# Design review: a nanobody against a Babeliales ATP synthase subunit

The starting design was a 126-residue nanobody directed at an ATP synthase F1 delta/epsilon subunit N-terminal domain-containing protein from Candidatus Babeliales. All structures and outcomes here were predicted by computer, not measured.

Target sequence: MKLSVISPQSIQQYAIVWVEINTPVGNLVIQENHAPMIVEIEPNSEILLMQENGKQMSILVVQGFIHVTHQEIKLLITKEA

Starting nanobody: QVQLQESGGGLVQAGGSLRLSCAASGNISSLEALGWYRQAPGKERELVASIYRYGITYYADSVKGRFTISRDNAKNTVYLQMNSLKPEDTAVYYCAAMEPPDRPRSGITPLEYDYWGQGTQVTVSS

The two are predicted to dock like this:
Amino acid sequence: MKLSVISPQSIQQYAIVWVEINTPVGNLVIQENHAPMIVEIEPNSEILLMQENGKQMSILVVQGFIHVTHQEIKLLITKEA
Amino acid sequence: QVQLQESGGGLVQAGGSLRLSCAASGNISSLEALGWYRQAPGKERELVASIYRYGITYYADSVKGRFTISRDNAKNTVYLQMNSLKPEDTAVYYCAAMEPPDRPRSGITPLEYDYWGQGTQVTVSS
């Protein structure tokens, strides 16, 4: 599935297997076929992702939201470190 | 600091099974991830399977449906069950462990495993 990382400075796209986020109300793992949602990411937290090629990455989110649809996931970073 | 020791490798016929074990010297329940890598002669080391702290797993396409990663926190041990083995699975298998991120990093950062075992040989004969 596709993850678009959208920030004030850039847009990056990744082919991913899953993404793990922290929200103010708990930890979530988003995989293929996850129900649509929009959630706030815990401020100053790291998002963890697994790419389809087996590379693992973290993304620091100072402030942002994640928008899950049936076709893709959008990470909207509103403030960067 | 965590020390890792693999066991369970060996010679097996194609279609057979092996179970690899990785004993850790420390508490694995506090680690962010545990994984199995393999390296065949002349090839780069590749991630075969991983299990993250909250239970999410990853498998390389070449092993999906045949290999299963699991862990036993009480025994500080991670396992790789390998079924329906093929000659292409012949490699040195390494156990690896990752600490949780403990400091903010700038931007986007590749995640790296902090601790590695010495490897165990798996040889699959045709």
């Amino acid at each position: 599935m596709k993850l678009s990382v959208i920030s004030p400075q850039s847009i990056q796209q990744y082919a991913i297997v899953w993404v793990e986020i922290n929200t103010p109300v708990g930890n979530l793992v988003i995989q293929e076929n996850h129900a649509p949602m929009i959630v706030e990411i815990e401020p100053n937290s790291e998002i963890l992702l697994m790419q389809e090629n087996g590379k693992q990455m973290s993304i620091l989110v100072v402030q942002g939201f994640i928008h899950v649809t049936h076709q893709e996931i959008k990470l909207l970073i509103t403030k960067e470190a | 600091q965590v020390q890792l020791q693999e066991s369970g490798g060996g010679l097996v016929q194609a279609g057979g099974s092996l179970r690899l074990s990785c004993a850790a010297s420390g508490n694995i329940s506090s680690l962010e991830a545990l994984g199995w890598y393999r390296q065949a002669p002349g090839k780069e080391r590749e991630l075969v399977a991983s299990i993250y702290r909250y239970g999410i797993t990853y498998y390389a396409d070449s092993v999906k449906g045949r290999f299963t990663i699991s862990r036993d926190n009480a025994k500080n041990t991670v396992y790789l069950q390998m079924n329906s083995l093929k000659p292409e699975d012949t490699a040195v298998y390494y156990c690896a462990a990752m600490e949780p991120p403990d400091r903010p990093r700038s931007g986007i950062t590749p995640l790296e495993y902090d601790y590695w075992g010495q490897g165990t040989q798996v040889t699959v004969s045709s």

Numbering runs sequentially along each chain, without an antibody scheme. CDR3 lay along a target strand, with Gly107, Thr109 and Leu111 hydrogen-bonding backbone to backbone with target Leu60, Ser58 and Gln56, respectively. In CDR2, Tyr52 and Ile56 rested on target Trp18, Tyr54 on target Glu20 and Asn27, and Tyr58 on target Val17, Met50 and Gly54. Glu32 of CDR1 touched target Leu48, near the like-charged target Glu20.

Each round introduced mutations into the template, the best nanobody up to that point.

## 1. Tyr58His + Pro101Ser + Pro104Arg

The flag on Tyr58His + Pro101Ser + Pro104Arg was a predicted affinity loss. Tyr58 had covered target Val17, Met50 and Gly54, while Pro101 and Pro104 had met target Glu46 and Leu60. The variant could not be placed reliably. A smaller, more polar ring and a looser CDR3 were both possible causes.

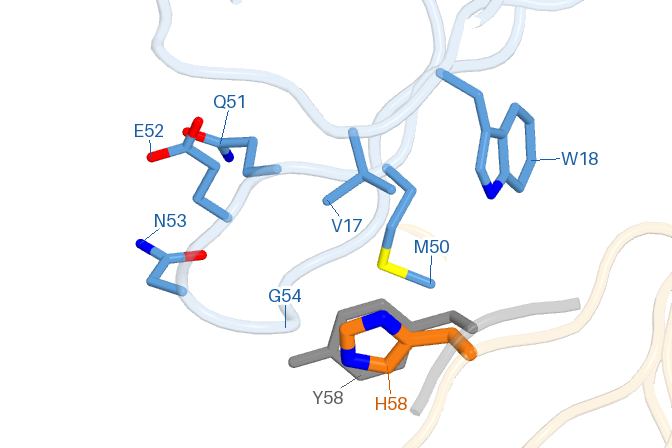
Tyr58His near target Val17, Met50 and Gly54, with the old side chain gray, the new one orange and target residues blue. The close-ups each come from a single predicted structure, whose polar contacts are dashed; a bond that most other predictions lack is treated as absent in the text.

## 2. Glu32Phe + Pro101Tyr + Leu111Gln

For Glu32Phe + Pro101Tyr + Leu111Gln, predicted affinity fell relative to the template. No dependable binding geometry emerged. Removing the charge near target Glu20 may have been outweighed by the added aromatic bulk, or by a polar glutamine where Leu111 had lain against target Gln56, Met57 and Ser58.

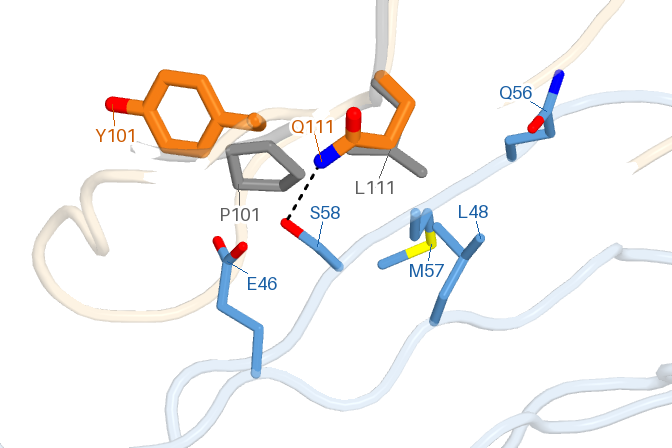
Leu111Gln and Pro101Tyr with target Glu46, Leu48 and Gln56 to Ser58.

## 3. Thr109Arg + Leu111Val

Modelled binding of Thr109Arg + Leu111Val paralleled the template, which was retained. Both positions kept their backbone hydrogen bonds, which need no particular side chain. The shorter valine no longer packed against target Ser58, and Tyr52 and Ile108 lost packing on target Gln56 and Met57, apparently at little net cost.

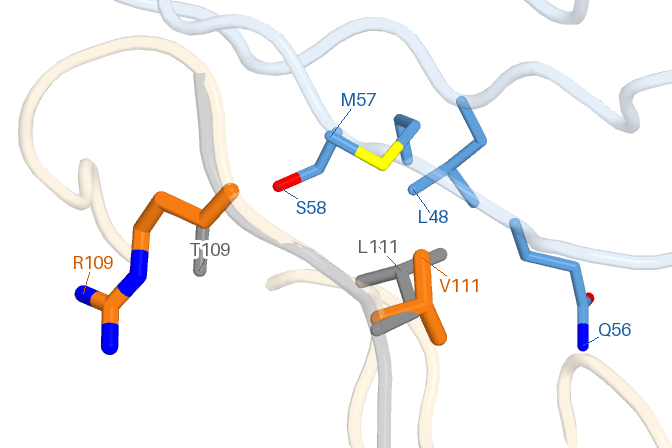
Leu111Val and Thr109Arg with target Leu48 and Gln56 to Ser58.

## 4. Ser50Thr + Arg103Phe + Leu111Trp

Our calculations indicated that Ser50Thr + Arg103Phe + Leu111Trp strongly disfavored complex formation. Ser50 and Arg103 had only grazed target Met50 and Glu46, whereas Leu111 sat firmly on the paired strand. Tryptophan may have crowded that site, but the placement was too uncertain to tell.

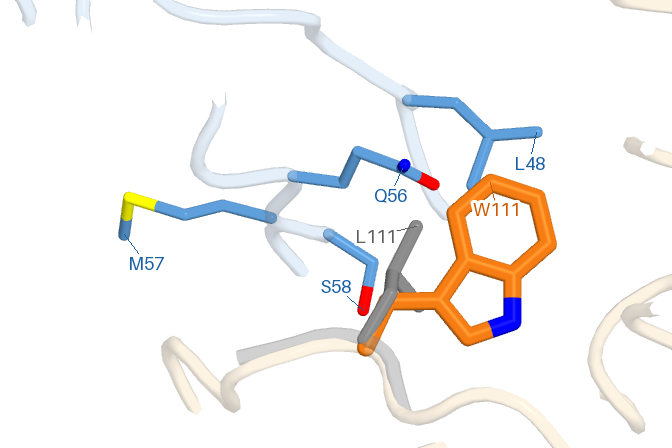
Leu111Trp with target Leu48 and Gln56 to Ser58.

## 5. Tyr58Arg + Gly107Leu + Tyr113Ile

Tyr58Arg + Gly107Leu + Tyr113Ile was flagged for a predicted drop in affinity. The model found no convincing complex. The mutations put a charge at the largely nonpolar patch under Tyr58, added bulk where Gly107 bonded to target Leu60, and removed the residue at 113 that hydrogen-bonded to target Gln56.

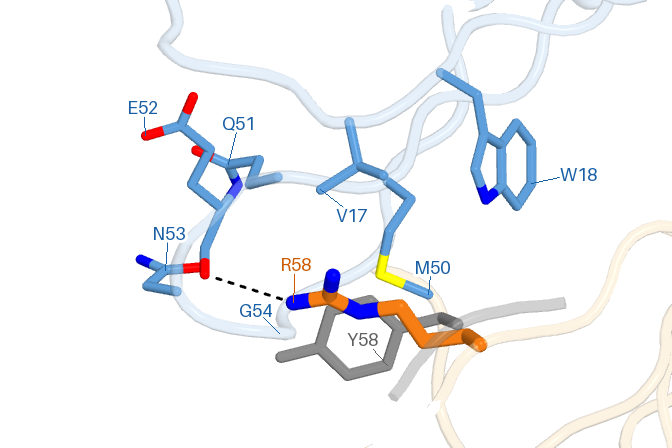
Tyr58Arg with target Val17, Trp18 and Met50 to Gly54.

## 6. Tyr58Gly + Pro101Glu

With Tyr58Gly + Pro101Glu, computed affinity declined. The binding mode was unresolved. Glycine left no side chain to cover target Val17 and Met50, and a glutamate at 101 could have been repelled by target Glu46, the proline's former partner.

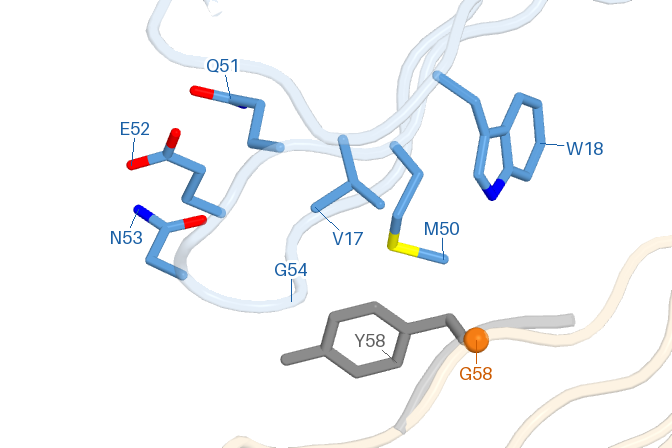
Tyr58Gly, laid onto the template's pose, with target Val17, Met50 and Gly54.

## 7. Thr109Ser + Leu111Phe

Thr109Ser + Leu111Phe underperformed the template in predicted binding. Both positions had paired with the target strand, and the variant had no trustworthy pose. Serine favors strands less than threonine does, and phenylalanine may have fitted the leucine's site poorly.

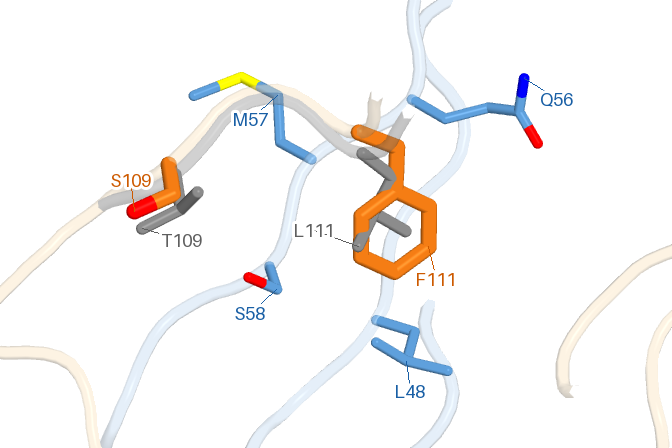
Leu111Phe and Thr109Ser with target Leu48 and Gln56 to Ser58.

## 8. Arg105Asn + Pro110Arg

By our calculations, Arg105Asn + Pro110Arg disfavored the complex. Arg105 had made a backbone hydrogen bond to target Glu46, and Pro110 had brushed target Gln56 and Met57. With no reliable new structure, the contacts explained little, although the proline may have helped shape CDR3.

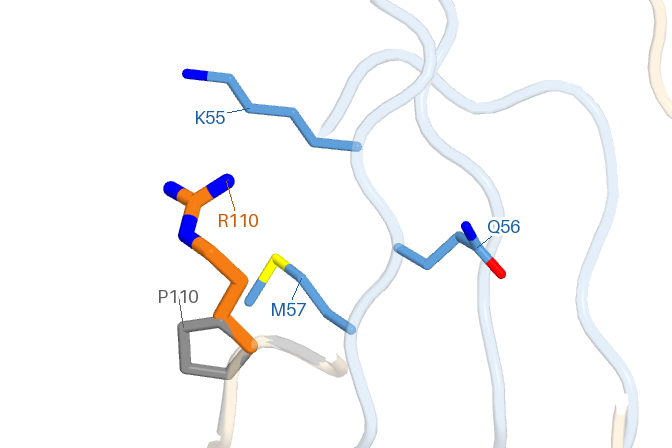
Pro110Arg with target Lys55, Gln56 and Met57.

## 9. Tyr54Val + Tyr58Ser + Thr109Ile

The flag on Tyr54Val + Tyr58Ser + Thr109Ile was a large predicted affinity loss. The variant found no settled position. Small side chains replaced two CDR2 rings, one over target Glu20 and Asn27 and the other over target Val17 and Met50. That lost surface seemed a likelier cause than the strand-compatible isoleucine.

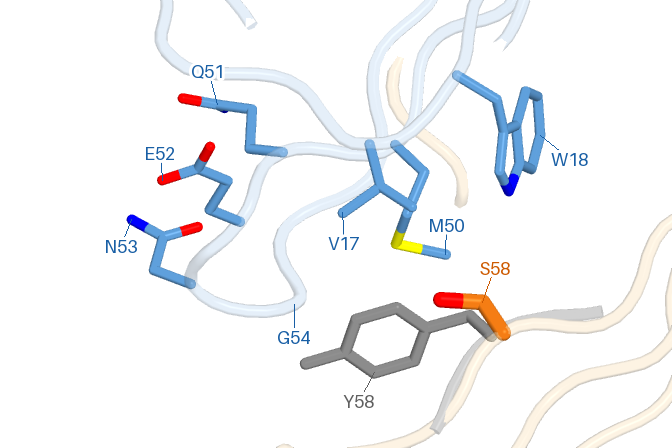
Tyr58Ser, laid onto the template's pose, with target Val17, Met50 and Gly54.

## 10. Tyr54Leu + Thr109Val

For Tyr54Leu + Thr109Val, predicted affinity rose, and the variant became the template. Leu54 still lay against target Glu20 but no longer against target Asn27, and Val109 kept the backbone bond to target Ser58. Valine suits a strand, but neither position gained a contact to explain the improvement.

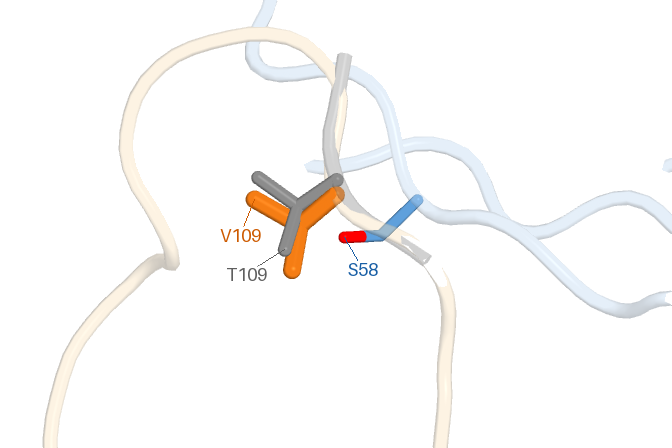
Thr109Val with target Ser58.

## 11. Leu31Phe + Glu32Leu + Pro104Gly

Computed binding of Leu31Phe + Glu32Leu + Pro104Gly matched the template, which stayed in place. Phe31 remained off the interface, and Leu32 made only glancing contact. Pro104 had packed against target Glu46 in this template, and glycine formed a backbone hydrogen bond there instead.

Tyr52 moved its contacts from target Gln56 to target Glu20, which also gained a salt bridge from Arg53, while Ile56 left target Gln31. The gains and losses seemed to cancel.

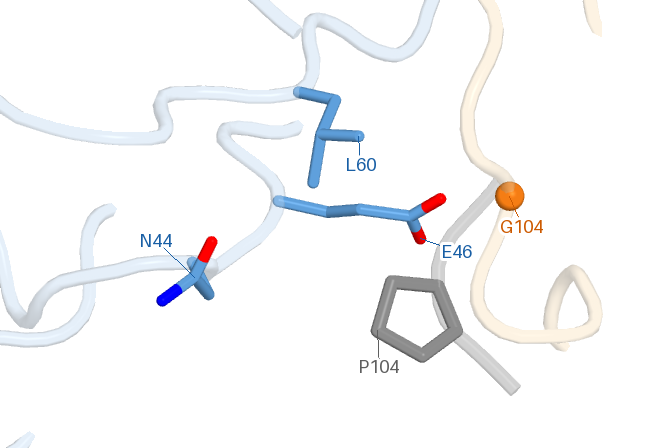
Pro104Gly with target Asn44, Glu46 and Leu60.

## 12. Ser50Trp + Arg103Val + Pro104Ser

Our calculations indicated that Ser50Trp + Arg103Val + Pro104Ser weighed heavily against binding. No credible arrangement was found. Tryptophan may have been too large for the serine's place beside target Met50, though both residues that had faced target Glu46 from positions 103 and 104 also changed.

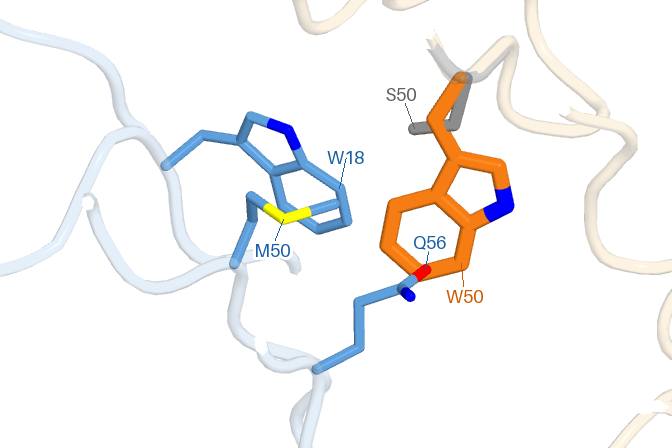
Ser50Trp, laid onto the template's pose, with target Trp18, Met50 and Gln56.

## 13. Glu32Leu + Leu54Lys + Gly107Asp

Glu32Leu + Leu54Lys + Gly107Asp was flagged for lower predicted affinity. Leu32 packed more closely on target Leu48, and Lys54 gained a salt bridge to target Glu20 and a hydrogen bond to target Asn27. Asp107 kept its backbone bond but brought a negative charge near target Glu80. That repulsion may have outweighed the gains, as may the contacts that Ile56, Arg105 and Tyr113 lost with target Gln31, Glu46 and Gln56.

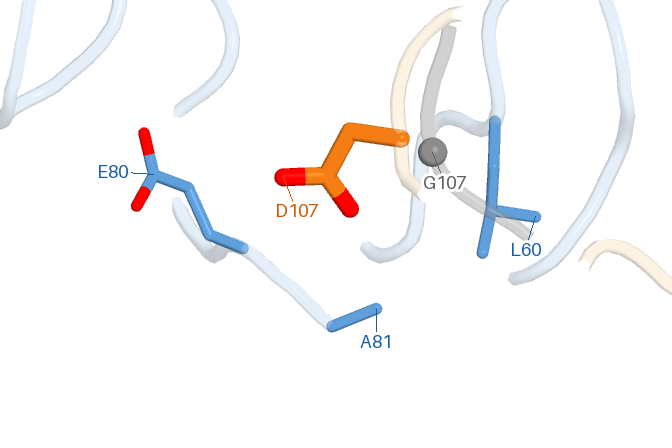
Gly107Asp with target Leu60, Glu80 and Ala81.

## 14. Pro104Tyr + Leu111Asn + Tyr113Gly

For Pro104Tyr + Leu111Asn + Tyr113Gly, expected affinity fell sharply. The complex could not be modelled with confidence. Leu111 and Tyr113 had both held target Gln56, so a short polar residue and a glycine plausibly stripped that site of its packing. Tyrosine also added bulk beside target Glu46.

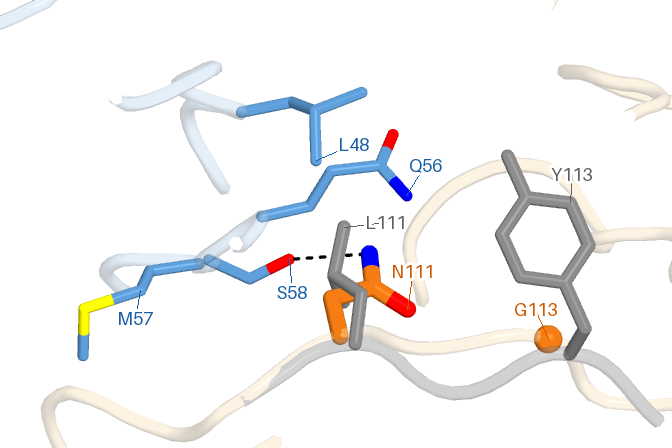
Leu111Asn and Tyr113Gly with target Leu48 and Gln56 to Ser58.

## 15. Leu34Met + Tyr52Asn + Ile56Pro

Leu34Met + Tyr52Asn + Ile56Pro far outperformed the template in predicted binding and replaced it. Asn52 kept the contact with target Trp18 and the hydrogen bond to target Gln56, while shedding the tyrosine's packing on target Leu48 and Gln56. Pro56 stayed on target Trp18 and Val29 but left target Gln31. Met34 had no steady contact.

Thr57 gained a backbone hydrogen bond to target Trp18, Leu54 reached target Val29, and Glu32 packed on target Leu48. Pro104 and Arg105 lost their contacts with target Glu46, and Tyr58 its hydrogen bond to target Gly54. A more compact CDR2 may have seated better on the tryptophan, though no mutation was tested alone.

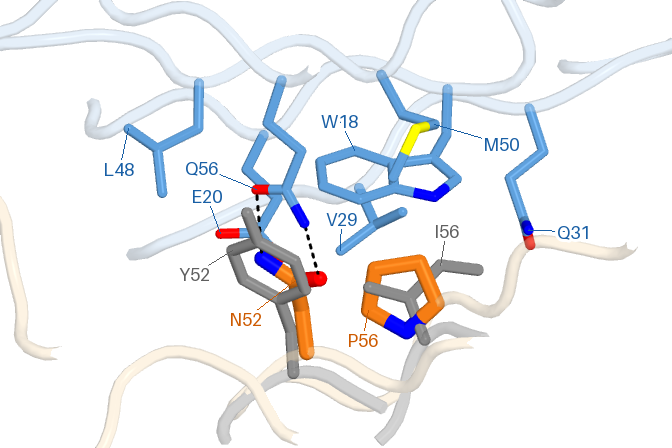
Tyr52Asn and Ile56Pro with target Trp18, Val29, Leu48 and Gln56.

## 16. Asn52Arg + Pro110Phe + Leu111Trp

In our calculations, Asn52Arg + Pro110Phe + Leu111Trp strongly disfavored association. Arg52 traded the hydrogen bond to target Gln56 for a salt bridge to target Glu20. Phe110 packed on target Met57, and Trp111 reached target Leu48 and hydrogen-bonded to target Ser58. Glu32 and Leu54 lost their packing on target Leu48 and Glu20, suggesting that the larger residues displaced their neighbors.

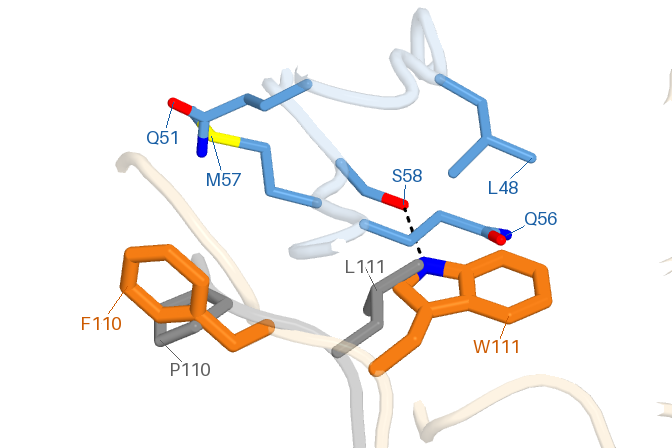
Leu111Trp and Pro110Phe with target Leu48 and Gln56 to Ser58.

## 17. Arg105Lys + Ser106Arg + Leu111Tyr

The flag on Arg105Lys + Ser106Arg + Leu111Tyr was a predicted loss of affinity. Lys105 remained peripheral, and Arg106 turned a light touch on target Ala81 into packing. Tyr111 kept the backbone bond but exchanged contact with target Ser58 for target Leu48. These changes gave no clear cause, although an aromatic at 111 again accompanied a loss.

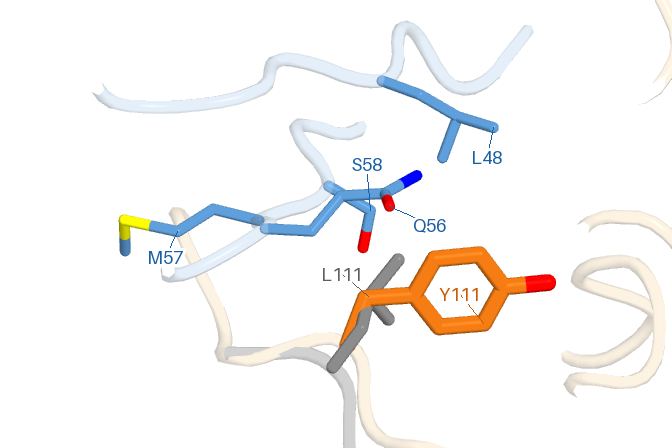
Leu111Tyr with target Leu48 and Gln56 to Ser58.

## 18. Leu54Lys + Asp102Pro + Pro104Gly

With Leu54Lys + Asp102Pro + Pro104Gly, computed affinity increased, and the variant became the template. Lys54 lay against target Glu20 and Asn27, without a salt bridge, and left target Val29. Pro102 removed a negative charge beside target Glu46. Gly104 made a backbone hydrogen bond to that glutamate, where the proline had lacked steady contact and had no amide hydrogen to donate.

Pro101 lost its packing on target Glu46, and Gly107 its bond to target Leu60. Better charge matching may have compensated. Leu54Lys and Pro104Gly had each appeared before without a net gain, so the credit belonged to the combination.

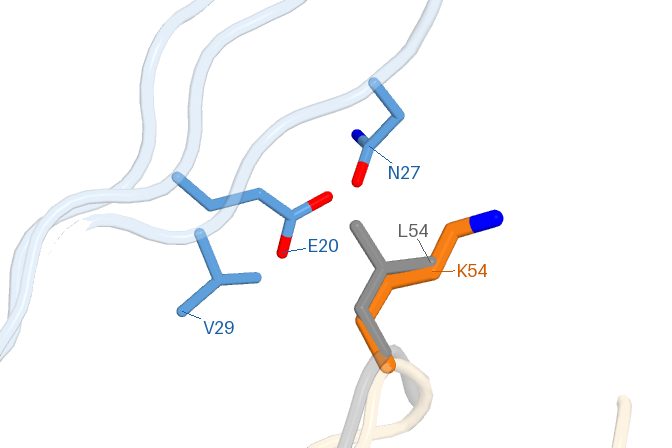
Leu54Lys with target Glu20, Asn27 and Val29.

## 19. Ala33Met + Pro56Ala + Leu111Val

Ala33Met + Pro56Ala + Leu111Val fell far short of the template in modelled binding. Met33 reached target Trp18, Ala56 lost target Val29, and Val111 kept its strand contacts and added target Leu48. Asn52 switched its hydrogen bond from target Gln56 to target Glu20, and Arg53 formed a salt bridge there. Lys54 slid from target Glu20 to target Val29, and Thr57 lost its bond to target Trp18. Since Val111 had been tolerated in round 3, a displaced CDR2 seemed the likelier cause.

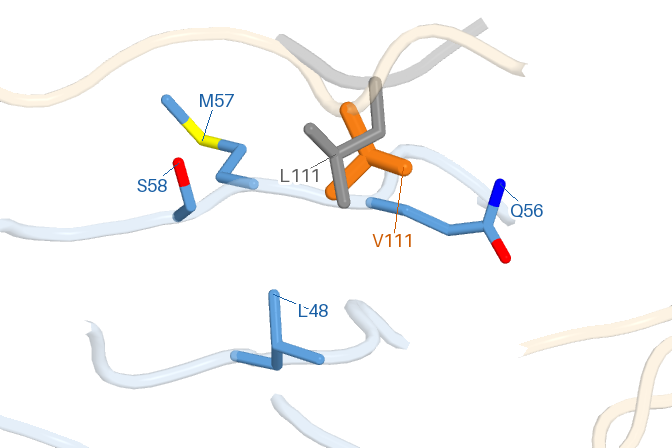
Leu111Val with target Leu48 and Gln56 to Ser58.

## The final design and what the target favors

The best design came from round 18. It carried Leu34Met + Tyr52Asn + Tyr54Lys + Ile56Pro + Asp102Pro + Pro104Gly + Thr109Val, had a confidently modelled interface, and was predicted to bind far better than the start.

Final nanobody: QVQLQESGGGLVQAGGSLRLSCAASGNISSLEAMGWYRQAPGKERELVASINRKGPTYYADSVKGRFTISRDNAKNTVYLQMNSLKPEDTAVYYCAAMEPPPRGRSGIVPLEYDYWGQGTQVTVSS

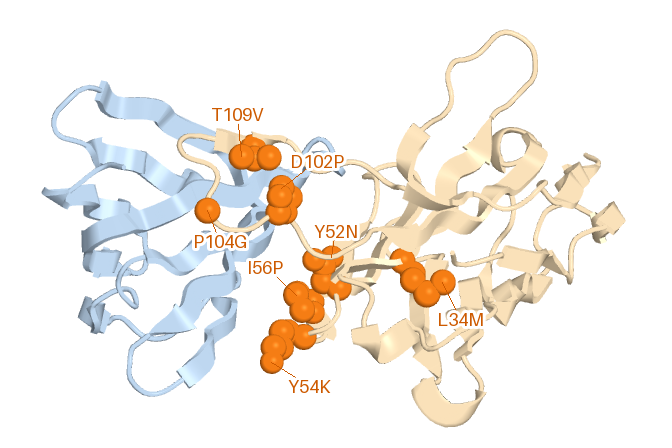
The whole final complex, with the target pale blue, the nanobody pale orange and side chains that differ from the start as orange spheres.

The predictions favored two main anchors. In CDR2, compact Asn52 and Pro56 sat on target Trp18, with Thr57 bonding to it through the backbone and Asn52 bonding to target Gln56. Aromatic Tyr58 covered target Val17, Met50 and Glu52 to Gly54. In CDR3, the aliphatic Val109 and Leu111 paired through their backbones with target Ser58 and Gln56, while Ile108 covered target Met57 and Ile59.

Around those anchors, the predictions favored a long side chain such as leucine or lysine at 54, beside target Glu20. They also favored a loop with no acid at 102, and with Arg103 and Gly104 meeting target Glu46.

Mutations always came in groups, so the cautions remain inferences. Predicted affinity fell in every variant that replaced Tyr58 or Pro101, enlarged Ser50 or Gly107, or put an aromatic or polar residue at 111. A salt bridge to target Glu20 never came with a net gain. The predictions favored preserving the fit on target Trp18 and the strand pairing over adding bulk to reach more contacts.